Student: The target is a DUF4806 domain-containing protein from Aedini mosquitoes, possibly just one domain of it. I have its sequence and that of a 64-residue minibinder.

Target: MFRSVPGFRFPLKTAEDIEDLERSARASATIRRQYIELLRKARRLVEKPSFAFLKLFSDASLLDYNYSGRCNFSGTQKKAMKDYKIFAECIVEAWGGESYSIEELRQYLCNAITLVNNRKRGARFRKNQRSTRGDKK

Starting binder: DEERLDDLGDAINHAADVGDYKKGLKSYKKMKRVIENSENPEKYARKLKIFKDIVEEIKKEEEQ

What is the site like?

Tutor: It combines a loop region, including Tyr67, Ser68, Arg70, Phe73 and Ser74, with a helical surface running from Arg106 to Arg124. Every residue we name above 64 is the target's, and the rest are the binder's. All structures and effects of swaps here are inferred by computation, not measured. Each candidate is compared with the best design so far, the parent sequence.

Student: What does A16G+D17K do to binding?

Tutor: It is predicted to weaken binding greatly, leaving no reliable pose. In the parent sequence, Ala16 rests against Arg70, while Asp17 forms a salt bridge with Arg70 and a hydrogen bond to Ser68. Lysine would bring positive charge toward that arginine, and glycine tends to loosen a helix. Either could be responsible.

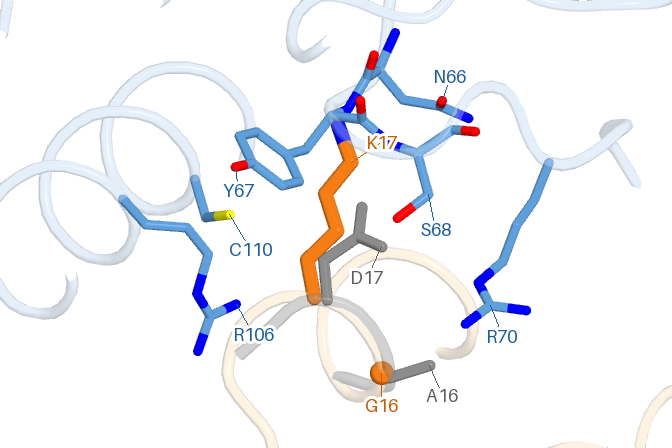
A16G+D17K overlaid on the parent sequence's pose near Tyr67, Ser68 and Arg70, with old side chains gray, new ones orange and target residues blue. The close-ups each come from a single predicted structure, whose polar contacts are dashed; the text goes by what most predictions agree on, which may be fewer bonds.

Student: Is H14N an upgrade?

Tutor: Yes, a predicted upgrade. His14 only grazes Cys110 and Thr114, whereas Asn14 hydrogen-bonds to Thr114, and Asp17 gains a bond to the Ser68 backbone. The smaller amide may fit this helical surface more comfortably. H14N joins the parent sequence.

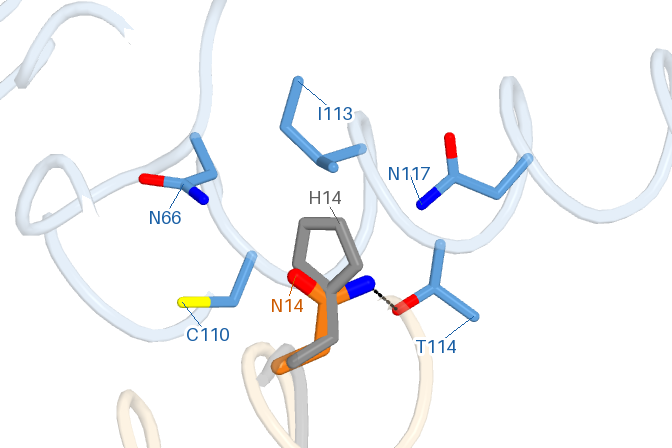
H14N beside Cys110, Ile113, Thr114 and Asn117.

Student: Would F51H be expected to raise or lower binding?

Tutor: Lower it, most likely. Both rings lie against Phe73, so the contacts alone don't explain the drop. Histidine is smaller and more polar, and probably makes a poorer neighbor for a hydrophobic ring. Phe51 stays.

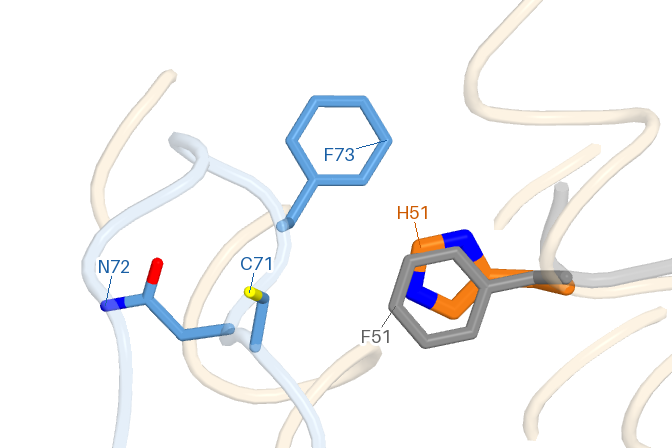
F51H beside Cys71, Asn72 and Phe73.

Student: Tell me if D6E+K47L compromises binding.

Tutor: Yes, predicted binding is compromised. Asp6 hydrogen-bonds to the Ser74 backbone, but Glu6 only brushes nearby residues. Leu47 still leans on Phe73, yet cannot make lysine's hydrogen bond to its backbone. Losing these polar links to the loop may be the cost, though neither swap is isolated.

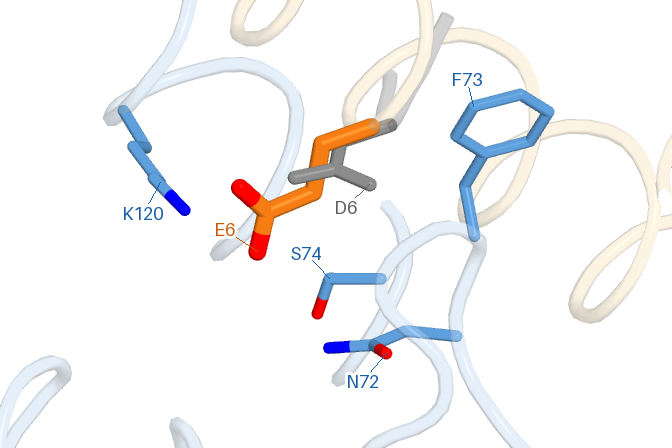
D6E near Asn72, Phe73, Ser74 and Lys120.

Student: Does E2F improve complementarity with the target?

Tutor: No, modelled binding is about unchanged. Glu2 hardly reaches Phe73, while Phe2 settles against both Phe73 and Ser74. Extra contact near the binder's tip brings no evident benefit, so the swap is dropped.

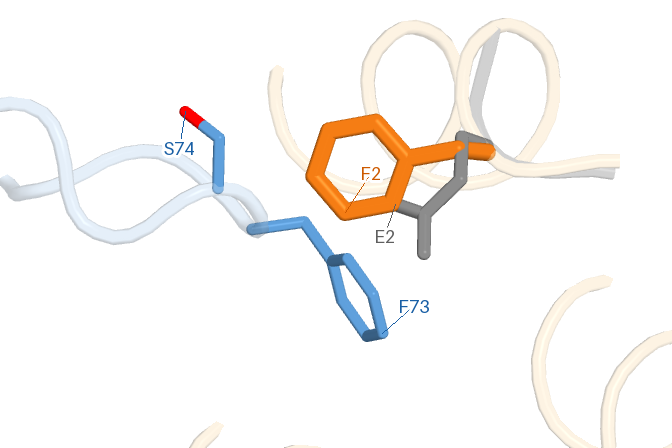
E2F next to Phe73 and Ser74.

Student: Is D7K+M31W a tighter or a looser binder?

Tutor: Far looser, by prediction, and it has no dependable pose. Asp7 lies against Arg121 and pairs with Arg124, so lysine would face like charges. Met31, on the second helix, touches Phe73, where tryptophan may be too bulky. We can't separate the two effects.

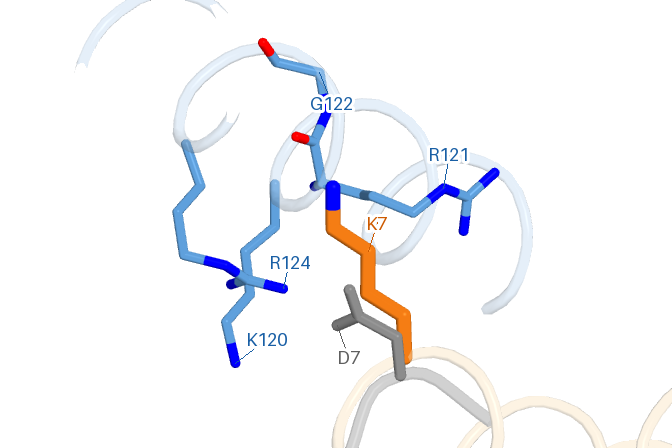
D7K overlaid on the parent sequence's pose near Lys120, Arg121 and Arg124.

Student: What does L5V do to binding?

Tutor: It weakens predicted binding. Valine still contacts Phe73, as leucine does, but it is shorter and branches close to the backbone. It may cover the ring less fully or suit the first helix less well. Leu5 stays.

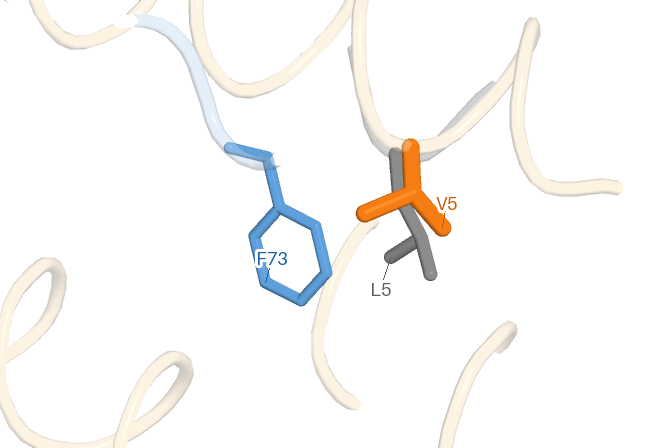
L5V against Phe73.

Student: Is I50R an upgrade?

Tutor: Yes, it is computed to be one. Ile50, on the third helix, has no lasting contact with the target. Arg50 reaches the backbone of Asn72 and Phe73 and hydrogen-bonds there, while Lys47 gives up its own bond to Phe73. Arginine's length and multiple donor groups plausibly suit exposed loop carbonyls. I50R is carried forward alongside H14N.

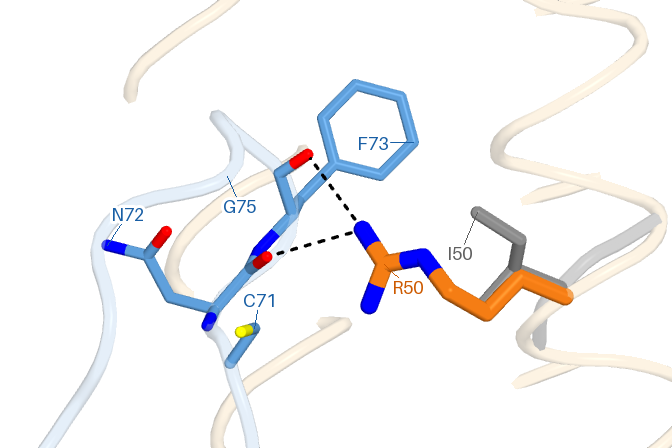
I50R beside Cys71, Asn72, Phe73 and Gly75.

Student: Should D6E+D7E raise or lower binding?

Tutor: Neither; it would likely leave binding about unchanged. This time Glu6 keeps the bond to the Ser74 backbone, adds one to its side chain and touches Phe73. Glu7 preserves the Arg124 salt bridge and meets Arg121, while Asp17 loses a bond to the Tyr67 backbone. Longer acids seem tolerated here, but the parent sequence stands.

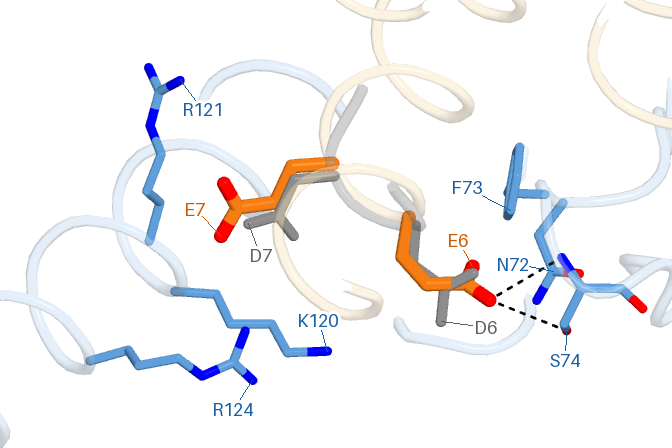
D6E+D7E near Phe73, Ser74, Arg121 and Arg124.

Student: Tell me if E3N+D10E compromises binding.

Tutor: No, predicted binding is intact, though no better, so neither swap is kept. Asn3 stays against Arg124 without glutamate's salt bridge. Glu10 rests on Asn72, which Asp10 only skims, and Asp17 again loses its bond to Tyr67. The charge at position 3 may be dispensable, unless Glu10 makes up for it.

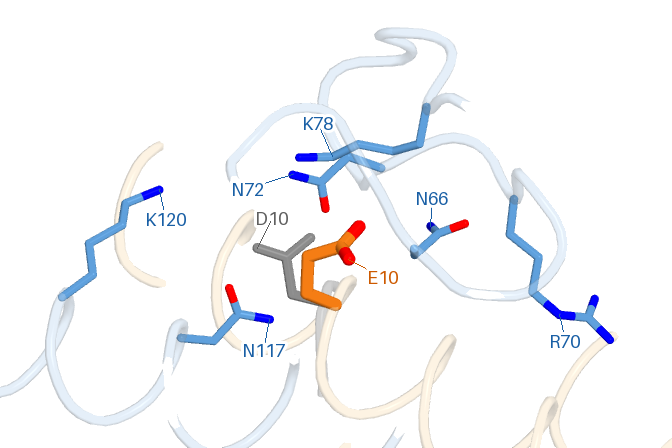
D10E among Asn72, Lys78, Asn117 and Lys120.

Student: Does L5V+N13Y improve complementarity?

Tutor: No, computed binding worsens sharply, and no trustworthy pose emerges. Asn13 sits against Arg70 and hydrogen-bonds to the Cys71 backbone, a close fit that a large tyrosine ring could disrupt. L5V is already unfavorable alone, but the greater drop suggests that N13Y adds to the damage.

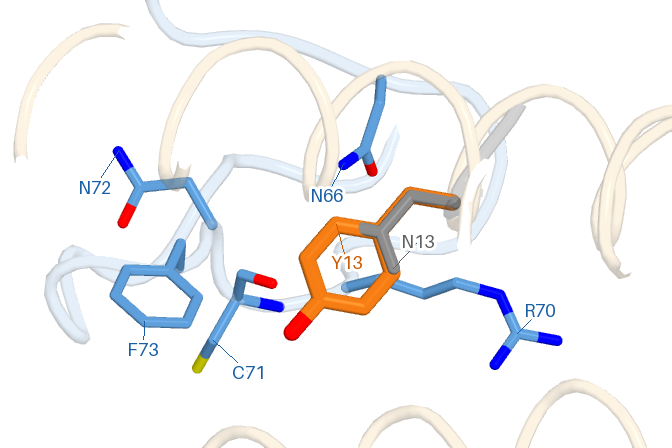
N13Y overlaid on the parent sequence's pose near Arg70, Cys71 and Asn72.

Student: Is D17V+R50L tighter or looser?

Tutor: Much looser, in the prediction. Val17 still touches Tyr67 and Cys110, but loses aspartate's salt bridge with Arg70 and its hydrogen bonds to Tyr67, Ser68 and Arg106. Leu50 has no stable hold on the loop, and Ala16 and Val18 also lose contacts. Gains elsewhere, including an Asp7 salt bridge with Arg121, apparently cannot replace the polar interactions at both positions.

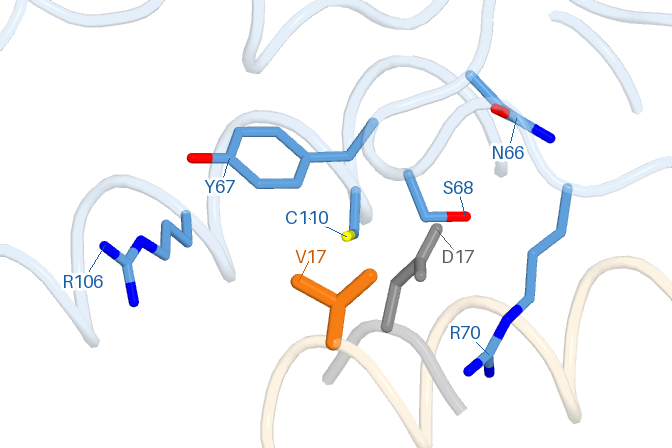
D17V near Tyr67, Ser68, Arg70, Arg106 and Cys110.

Student: What does D7E+Y44F do to binding?

Tutor: Nothing notable; predicted binding holds steady. Glu7 keeps the Arg124 salt bridge and adds contact with Arg121, although Arg4 now sits near that same positive charge. Phe44 meets Phe73 as tyrosine does, suggesting that the ring matters more than the hydroxyl. The parent sequence is unchanged.

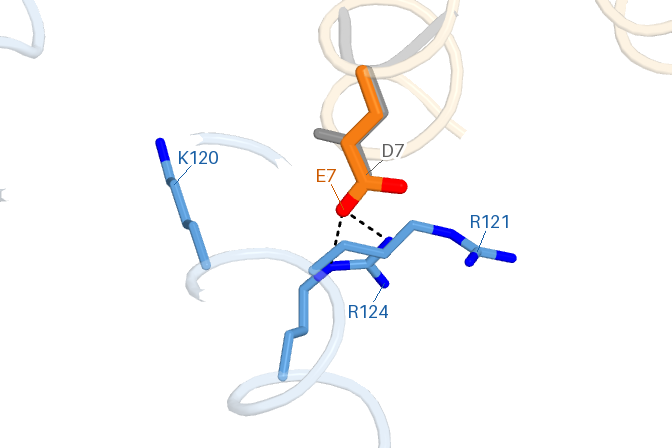
D7E near Lys120, Arg121 and Arg124.

Student: Is E3D an upgrade?

Tutor: No, more of a predicted sidegrade. The shorter acid still lies against Arg124 and forms the salt bridge, while Val18 loses its backbone hydrogen bond to Gln107. Side-chain length seems to matter little at position 3, and Glu3 stays.

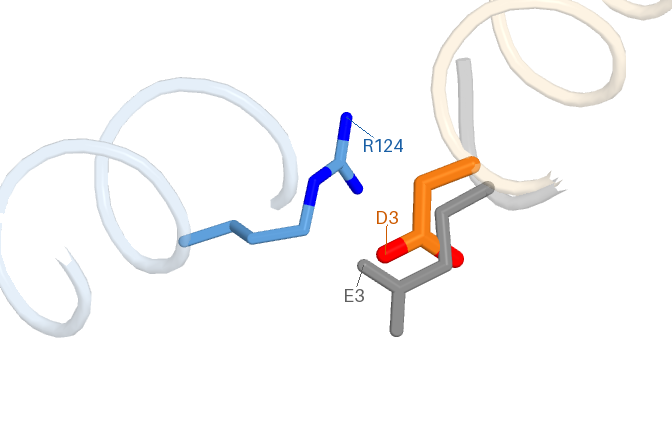
E3D beside Arg124.

Student: Would D6E+V18S be expected to raise or lower binding?

Tutor: Raise it, most likely. Glu6 touches Phe73 and bonds to both the backbone and side chain of Ser74, where Asp6 holds only the backbone. Lys47 also gains contact with Ser74. Ser18 keeps the backbone bond to Gln107 and the contact with Cys110, but no longer nestles against Gln107. A small polar residue may suit that spot, and D6E brings no gain in its earlier pairings, but neither swap appears alone, so the credit belongs to the pair. Both enter the parent sequence.

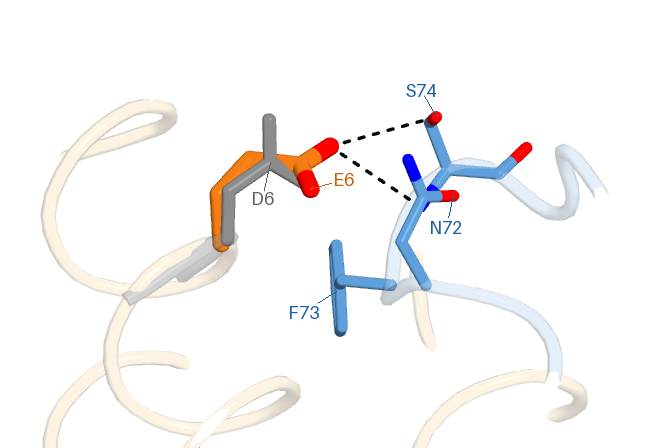
D6E beside Asn72, Phe73 and Ser74.

Student: Tell me if K47G compromises binding.

Tutor: Yes, according to the prediction. Lys47 lies along Phe73 and Ser74, whereas glycine scarcely reaches Phe73. Glu6 and Phe51 pick up contact with Asn72, without making up the loss. Removing the side chain probably leaves the loop less covered and may loosen the third helix.

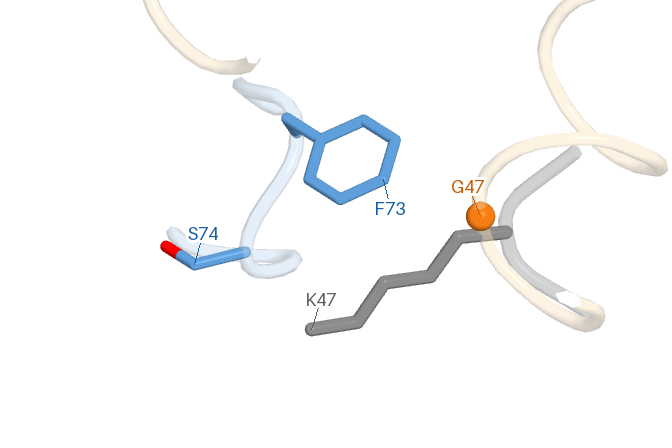
K47G next to Phe73 and Ser74.

Student: Does K47G+F51H improve complementarity?

Tutor: No, modelled binding worsens, as it does with each swap separately. Gly47 gives up most of lysine's contact with the loop, and His51 again puts a more polar ring against Phe73. A new salt bridge between Glu57 and Arg70 doesn't rescue the candidate.

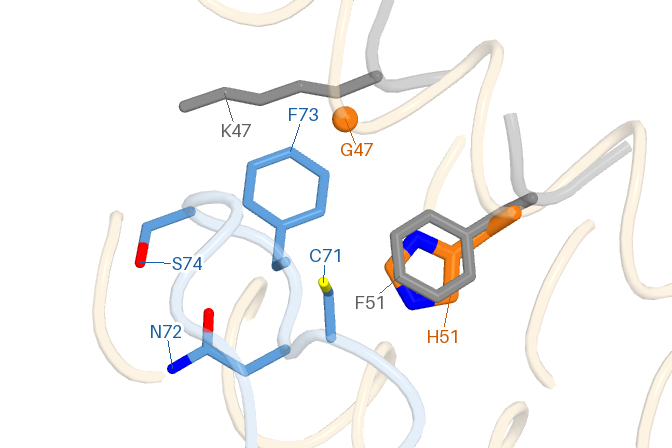
K47G+F51H near Asn72, Phe73 and Ser74.

Student: Is N14H+R50I tighter or looser?

Tutor: Far looser, as predicted, with both positions back at their starting residues. Ile50 loses arginine's bonds to the Asn72 and Phe73 backbone, although Lys47 recovers its bond to Phe73. His14 actually makes more contact than Asn14, which only brushes the target in this parent sequence: it presses against Ile113 and hydrogen-bonds to Asn117. Contacts therefore don't fully explain position 14, but the drop agrees with the earlier gains from H14N and I50R.

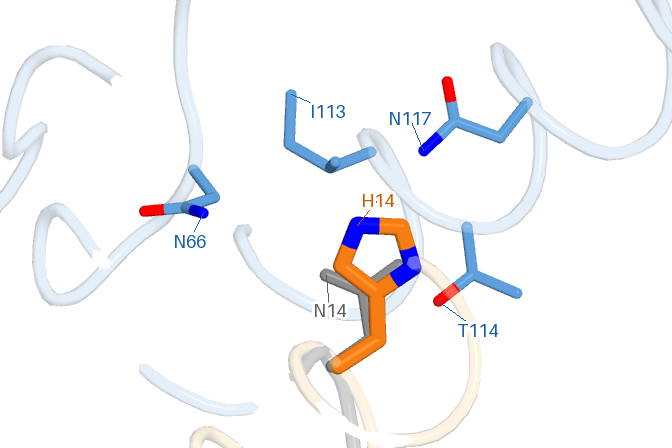
N14H among Asn66, Ile113, Thr114 and Asn117.

Student: Which design comes out best overall?

Tutor: The one carrying D6E+H14N+V18S+I50R. It is predicted to bind far better than the start, with a confidently modelled interface.

Final binder: DEERLEDLGDAINNAADSGDYKKGLKSYKKMKRVIENSENPEKYARKLKRFKDIVEEIKKEEEQ

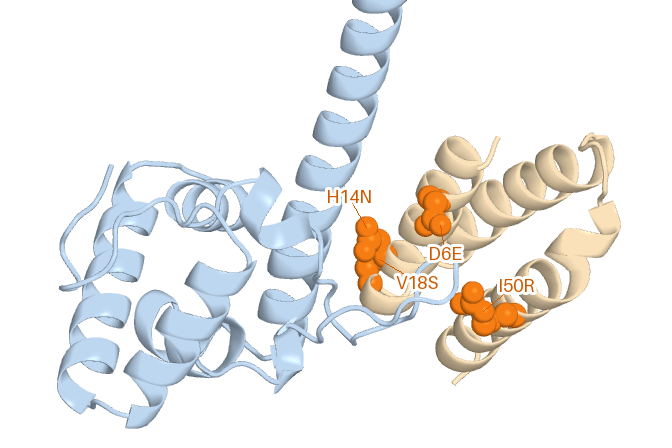
The final complex, with the target pale blue, the binder pale orange and side chains that differ from the start as orange spheres.

Student: So what does this target want from a binder?

Tutor: The predictions favor enclosing Phe73 with all three helices, using Leu5, Met31, Ile35, Tyr44, Phe51 and the long side chain of Lys47. Shrinking position 5 or 47, or making 51 more polar, is unfavorable, while either aromatic ring seems acceptable at 44.

Around that ring, they favor polar side chains that grip the loop: Arg50 for the Asn72 and Phe73 backbone, an acid at 6 for Ser74, Asn13 for Cys71, and Asp17 for Ser68 and Arg70. Along the target's helical surface, they favor asparagine over histidine at 14, Ser18 when paired with Glu6, and an acid at 7 facing Arg124. Positions 2, 3 and 10 look more forgiving.

They argue against isoleucine in place of Arg50. They also caution against positive charge at 7 or 17, hydrophobic replacement of Asp17, glycine at 16 and bulky rings at 13 or 31, though those warnings come only from combined swaps.